User: The target is the DUF6968 domain-containing protein from Chthonomonas calidirosea.

Target sequence: MTEETTPEKIASMDFVLRAKRGREKIPVTLCLGKPYKDEKSGWWECPYWIEPVWPPRQTRVGIGENAIEAIQHALYPLGLLICSSCRLYKVKLTKSDAATLYYQFPEAFESIFPEEAAEIKERQAEIERKSEERERHKAMRRGSLSEPLC

Starting minibinder: MPNHIEILEILESQYESGKATYEKVNDLMDSIENIEEDFDDLPDEVRDKIIEVVSQLLYMIYLKEKAKQ

Model: All structures and outcomes here come from computation, and none from experiment.

User: What do the binder substitutions S55A, Y62R and K68Q do to binding?

Model: They are predicted to weaken it. S55 hydrogen-bonds to target S84, Y62 rests on target Y76 and bonds to E107, and K68 has no steady partner. The candidate cannot be placed reliably, so the cause is unclear.

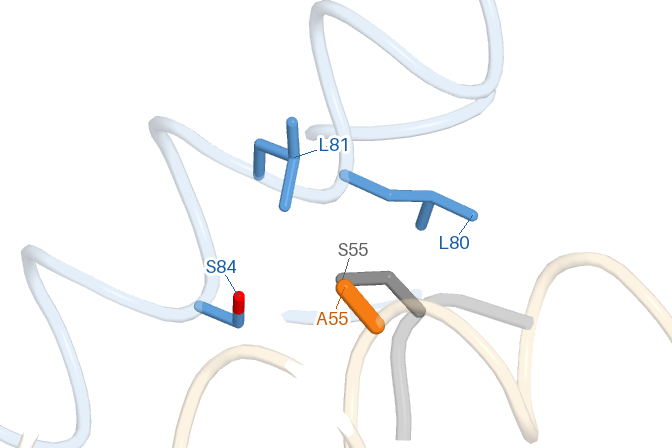
S55A near target L80, L81 and S84, with the old side chain gray, the new one orange and target residues blue. In every panel, a dashed line is a polar contact in that particular model; the discussion ignores those that don't recur across predictions.

User: N26F: good idea or bad idea for binding?

Model: Bad idea in this background; predicted binding drops sharply. Phenylalanine cannot make N26's hydrogen bond to target R87, but with no dependable model of the complex, that explanation is tentative.

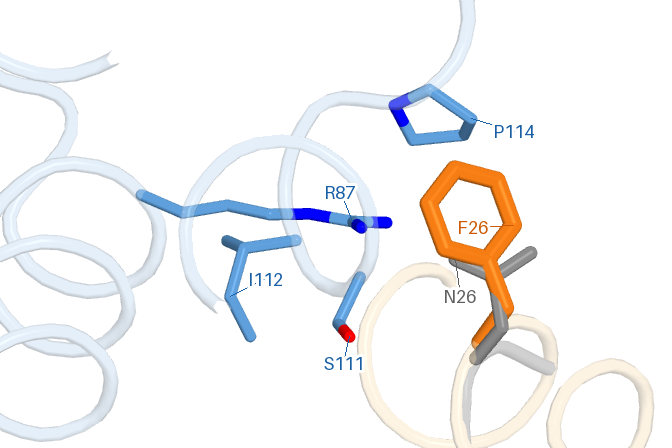
N26F near target R87, I112 and P114.

User: If D30N, D38E and F39L were made, would binding suffer?

Model: Yes, severely, by prediction. D30 and D38 form salt bridges with target R87 and R21, while F39 lies against target L88 and Y89. The candidate's placement is uncertain, and the three effects cannot be separated.

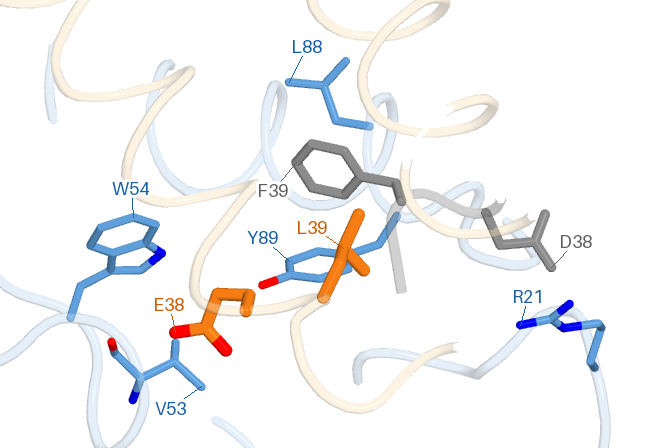
D38E and F39L laid onto the earlier pose, near target R21, L88 and Y89.

User: Would D38E alone make a stronger or a weaker candidate?

Model: Much weaker, the predictions suggest, again without a reliable pose. The charge is unchanged, so the longer side chain may disturb the binder's loop or its pairing with target R21.

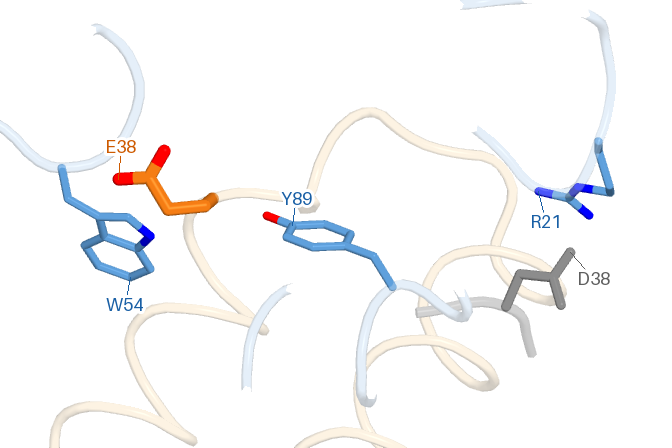
D38E laid onto the earlier pose, near target R21, W54 and Y89.

User: How does D48F affect recognition of the target?

Model: Predicted recognition improves, making this the baseline. In helix 3, D48 touches only target W54, whereas F48 covers V53 too. An aromatic ring probably suits this nonpolar patch better than a charge. Binder D40 also reaches target A19, though binder I51 leaves target L88 and Y89.

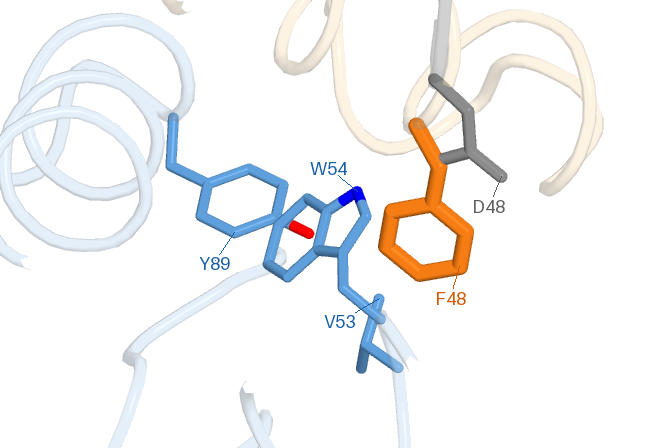
D48F near target V53, W54 and Y89.

User: Do E33D and D40M favour binding or disfavour it?

Model: They disfavour it in the model. Binder position 33 loses its salt bridge to target R87. In the loop, M40 still touches target A19 and Y89 but gives up D40's hydrogen bond to the K20 backbone. Either loss could matter.

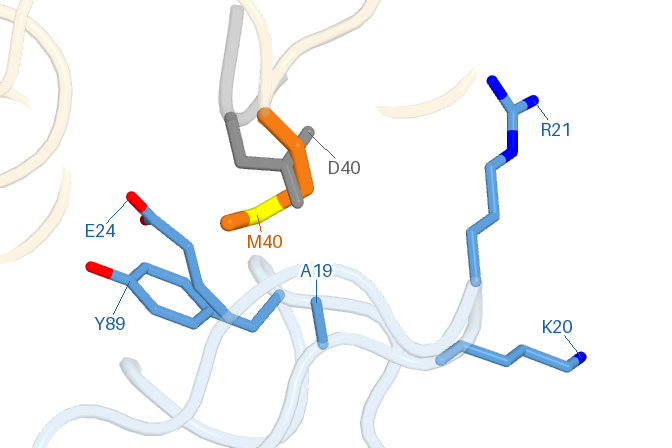
D40M near target A19, K20 and Y89.

User: What do M29D, I32S and R47V do to binding?

Model: They greatly weaken predicted binding. M29 and I32 both lean on target L88, and R47 hydrogen-bonds to target Y89. No trustworthy pose emerges, but polar replacements plausibly make poor partners for that leucine.

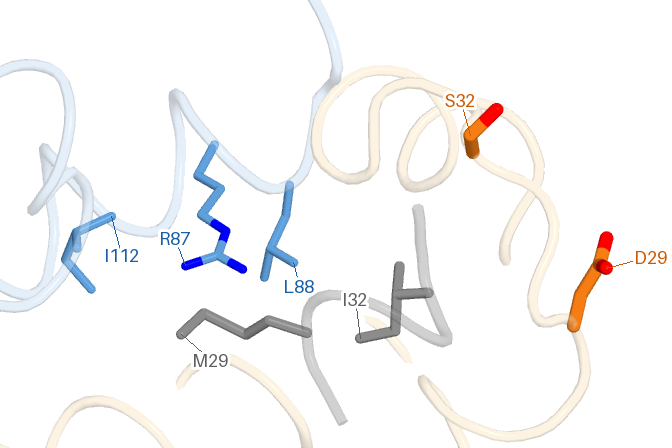
M29D and I32S laid onto the earlier pose, near target R87, L88 and I112.

User: D40L, I51E and L58K: good idea or bad?

Model: Bad; expected affinity plunges, and the pose is unresolved. Leucine lacks D40's polar group. I51 sits against target W54 and S85, and L58 against target L80 and I112, where burying charges would probably be costly.

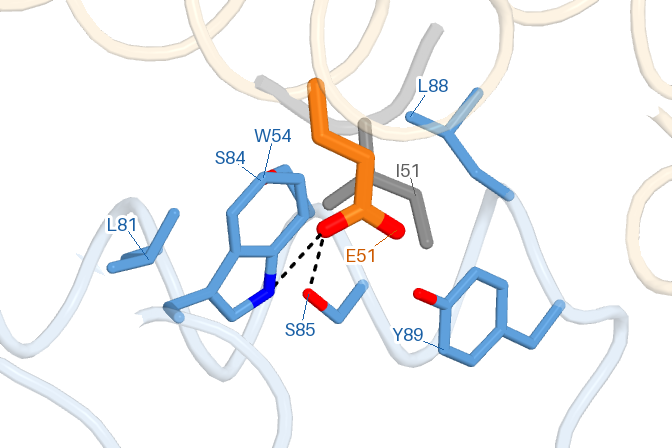
I51E near target W54, S85 and L88.

User: If V54Y were made, would binding suffer?

Model: Yes, it is predicted to. Binder V54 only grazes target S84 and L88, while tyrosine presses on S84 and I112 and hydrogen-bonds to R87. These added contacts do not explain the decline.

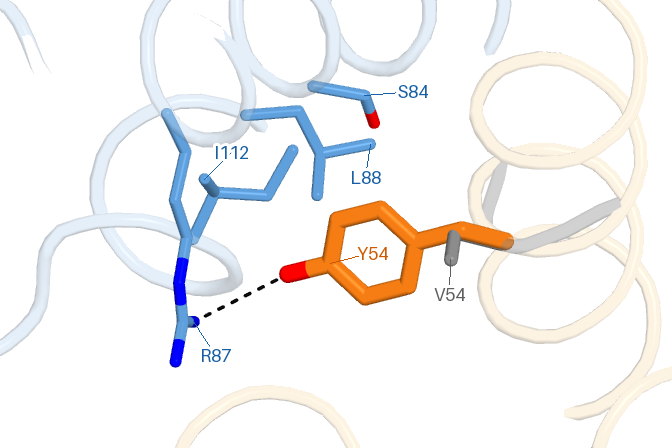
V54Y near target S84, R87, L88 and I112.

User: Would N26F, E33D and S55A together make a stronger or a weaker candidate?

Model: Far stronger in the predictions, and it becomes the baseline, with D48F retained. F26 trades the hydrogen bond to target R87 for nonpolar contact with I112. D33 keeps the salt bridge to target R87 and adds a backbone hydrogen bond to K90. A55 sheds serine's hydrogen bonds but stays against target L80 and L81, which plausibly suit a methyl group. Each substitution has appeared in a losing candidate, so context evidently matters.

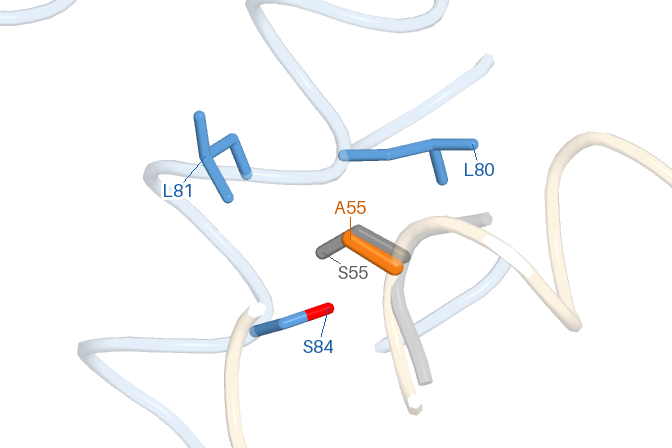
S55A near target L80, L81 and S84.

User: How do F26N, D40M and Y62R affect recognition?

Model: Modelled recognition suffers badly. N26 swaps contact with target I112 for the bond to R87, and M40 loses the bond to target K20. R62 stays on target Y76 and gains a salt bridge to E107, which does not rescue the combination.

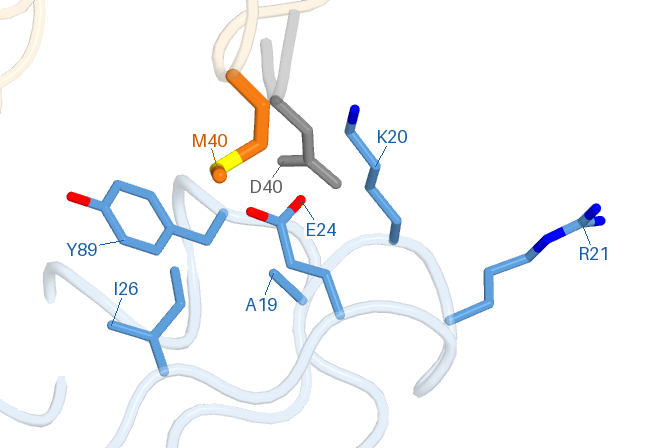
D40M near target A19, K20 and Y89.

User: Do Q56D and L58F favour binding or disfavour it?

Model: They are predicted to favour it, and both enter the baseline. Q56 has no regular partner, but D56 forms a salt bridge with target R60. F58 keeps leucine's contacts with target L80 and I112 and adds S111, while binder F26 now reaches target P114. Charge pairing and fuller packing may both contribute.

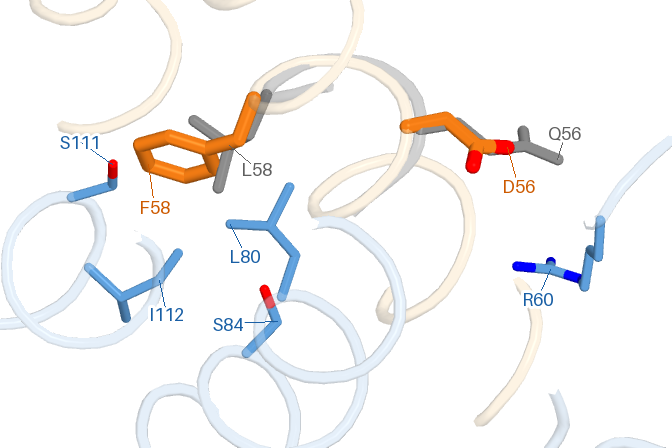
L58F and Q56D near target R60, L80, S111 and I112.

User: What do I35L, F48Y and D56M do to binding?

Model: Nothing notable; predicted binding holds steady, so the baseline stays. L35 loses a faint contact with target K90, and Y48 covers target V53 and W54 as phenylalanine does. M56 gives up the salt bridge to target R60, and binder E52 loses its bridge to R57. Those pairings seem dispensable here, unless another change compensates.

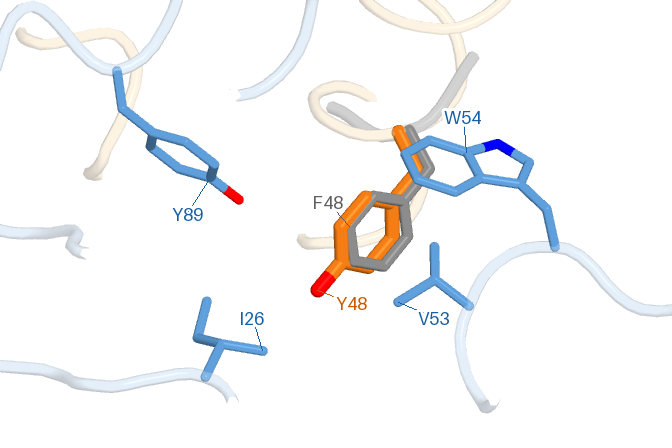
F48Y near target V53, W54 and Y89.

User: I32K: good idea or bad idea?

Model: Bad; computed affinity falls steeply. Lysine still touches target L88, but binder D33 loses its bonds to target R87 and K90. A positive charge beside these basic residues probably unsettles the site.

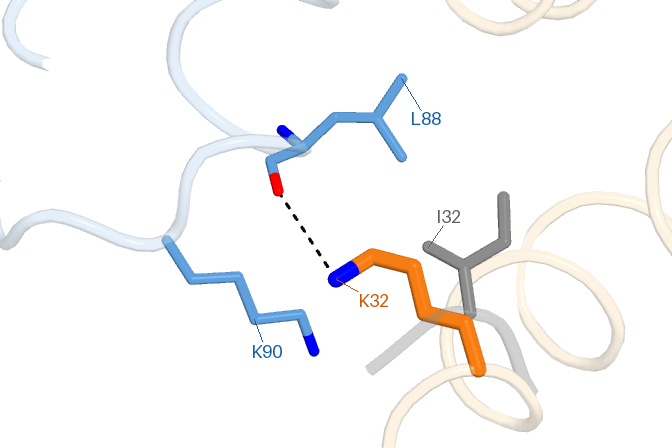
I32K near target L88 and K90.

User: If M29D, D33S and V54S were made, would binding suffer?

Model: Yes, heavily, according to the model. D29 gains a salt bridge to target R87 as S33 loses one, and S54 hardly reaches target L88, which V54 rests against. A more polar surface around L88 may be to blame, though no substitution is isolated.

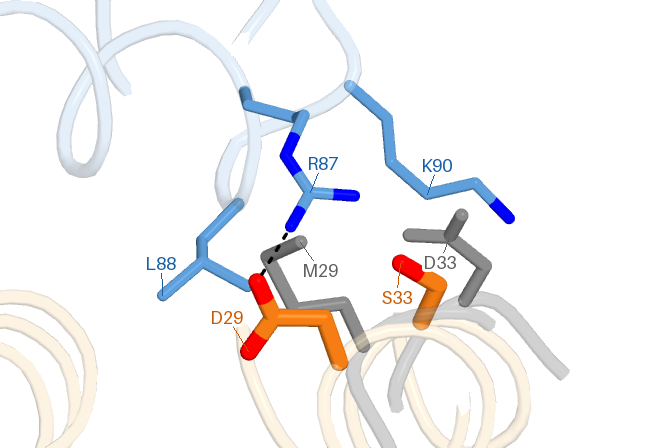
M29D and D33S near target R87, L88 and K90.

User: Would E52D make a stronger or a weaker candidate?

Model: Weaker, by prediction. Aspartate keeps the salt bridges to target R57 and R60 but loses glutamate's hydrogen bond to W54 and its packing against W54 and R60. Reach appears to matter as well as charge.

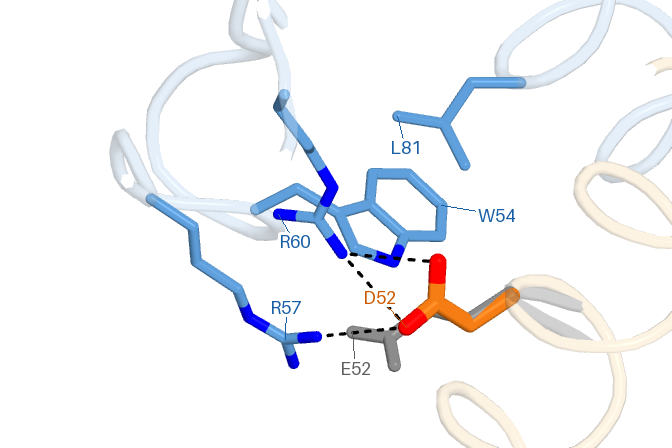
E52D near target W54, R57 and R60.

User: How does F26N alone affect recognition?

Model: Predicted recognition suffers greatly. F26 lies against target I112 and P114, whereas asparagine finds no lasting contact. This isolates the ring's value in the present baseline, although adding it to the starting design is predicted to hurt.

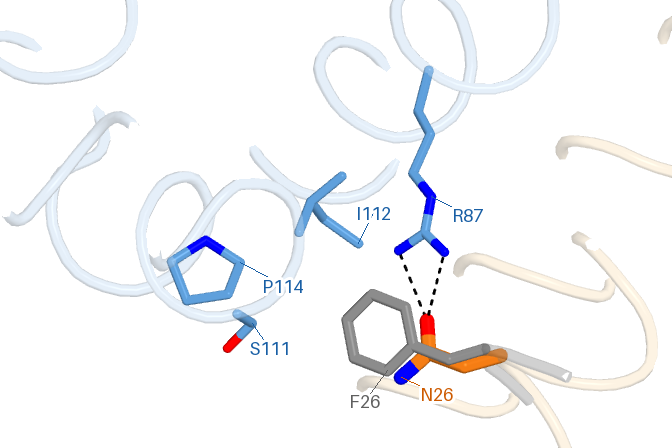
F26N near target R87, I112 and P114.

User: Do D33E and Y59V favour binding or disfavour it?

Model: They strongly disfavour it in the model. E33 stays on target K90 but loses the salt bridge to R87. V59 touches target Y76 and P77 but, unlike tyrosine, misses L80. Either could be responsible.

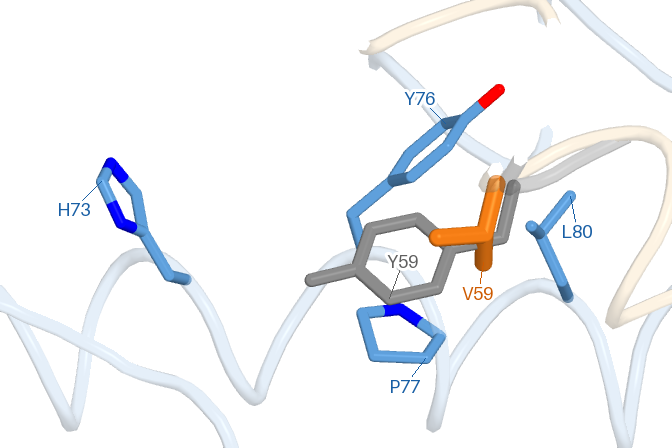
Y59V near target H73, Y76, P77 and L80.

User: What do D40M and Y59I do to binding?

Model: They are expected to weaken it greatly. They remove the aspartate bonded to target K20 and the ring spanning target Y76, P77 and L80. Without a credible pose, the new contacts are unknown.

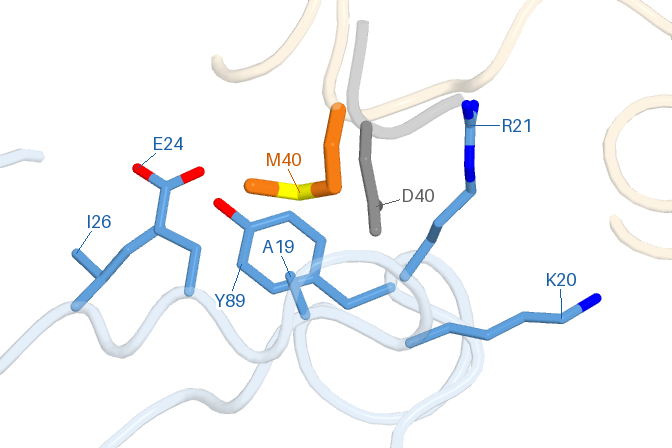
D40M near target A19, K20 and Y89.

User: Which design is best overall?

Model: The one carrying N26F, E33D, D48F, S55A, Q56D and L58F. It is predicted to bind far better than the start, with a confidently modelled interface.

Its sequence: MPNHIEILEILESQYESGKATYEKVFDLMDSIDNIEEDFDDLPDEVRFKIIEVVADLFYMIYLKEKAKQ

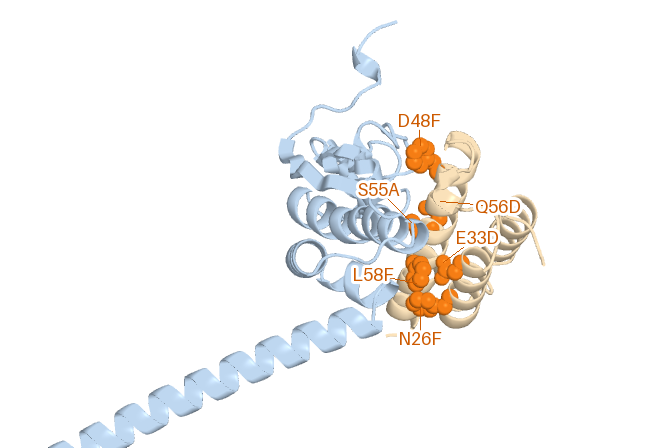
The final complex, with the target pale blue, the binder pale orange and side chains differing from the start as orange spheres.

User: What does this target want from a binder?

Model: The predictions favour nonpolar packing from binder helices 2 and 3. Single substitutions support an aromatic ring at 48 against target V53 and W54 and, in the final background, F26 against I112 and P114. The best design also sets F58, Y59 and small A55 around target L80, Y62 on Y76, and M29, I32, F39, I51 and V54 around L88, though most of these are tested only in combination.

Acidic binder residues meet the target's basic ones: D30 and D33 at R87, D40 and D41 at K20, and E52 at R57 and R60. D56 seems more replaceable.

The predictions argue against lysine at 32, tyrosine at 54, shortening E52 and, in the starting design, lengthening D38. Combinations that put charge at 29, 51 or 58, replace D40 with a nonpolar residue or remove the ring at 59 also fare poorly.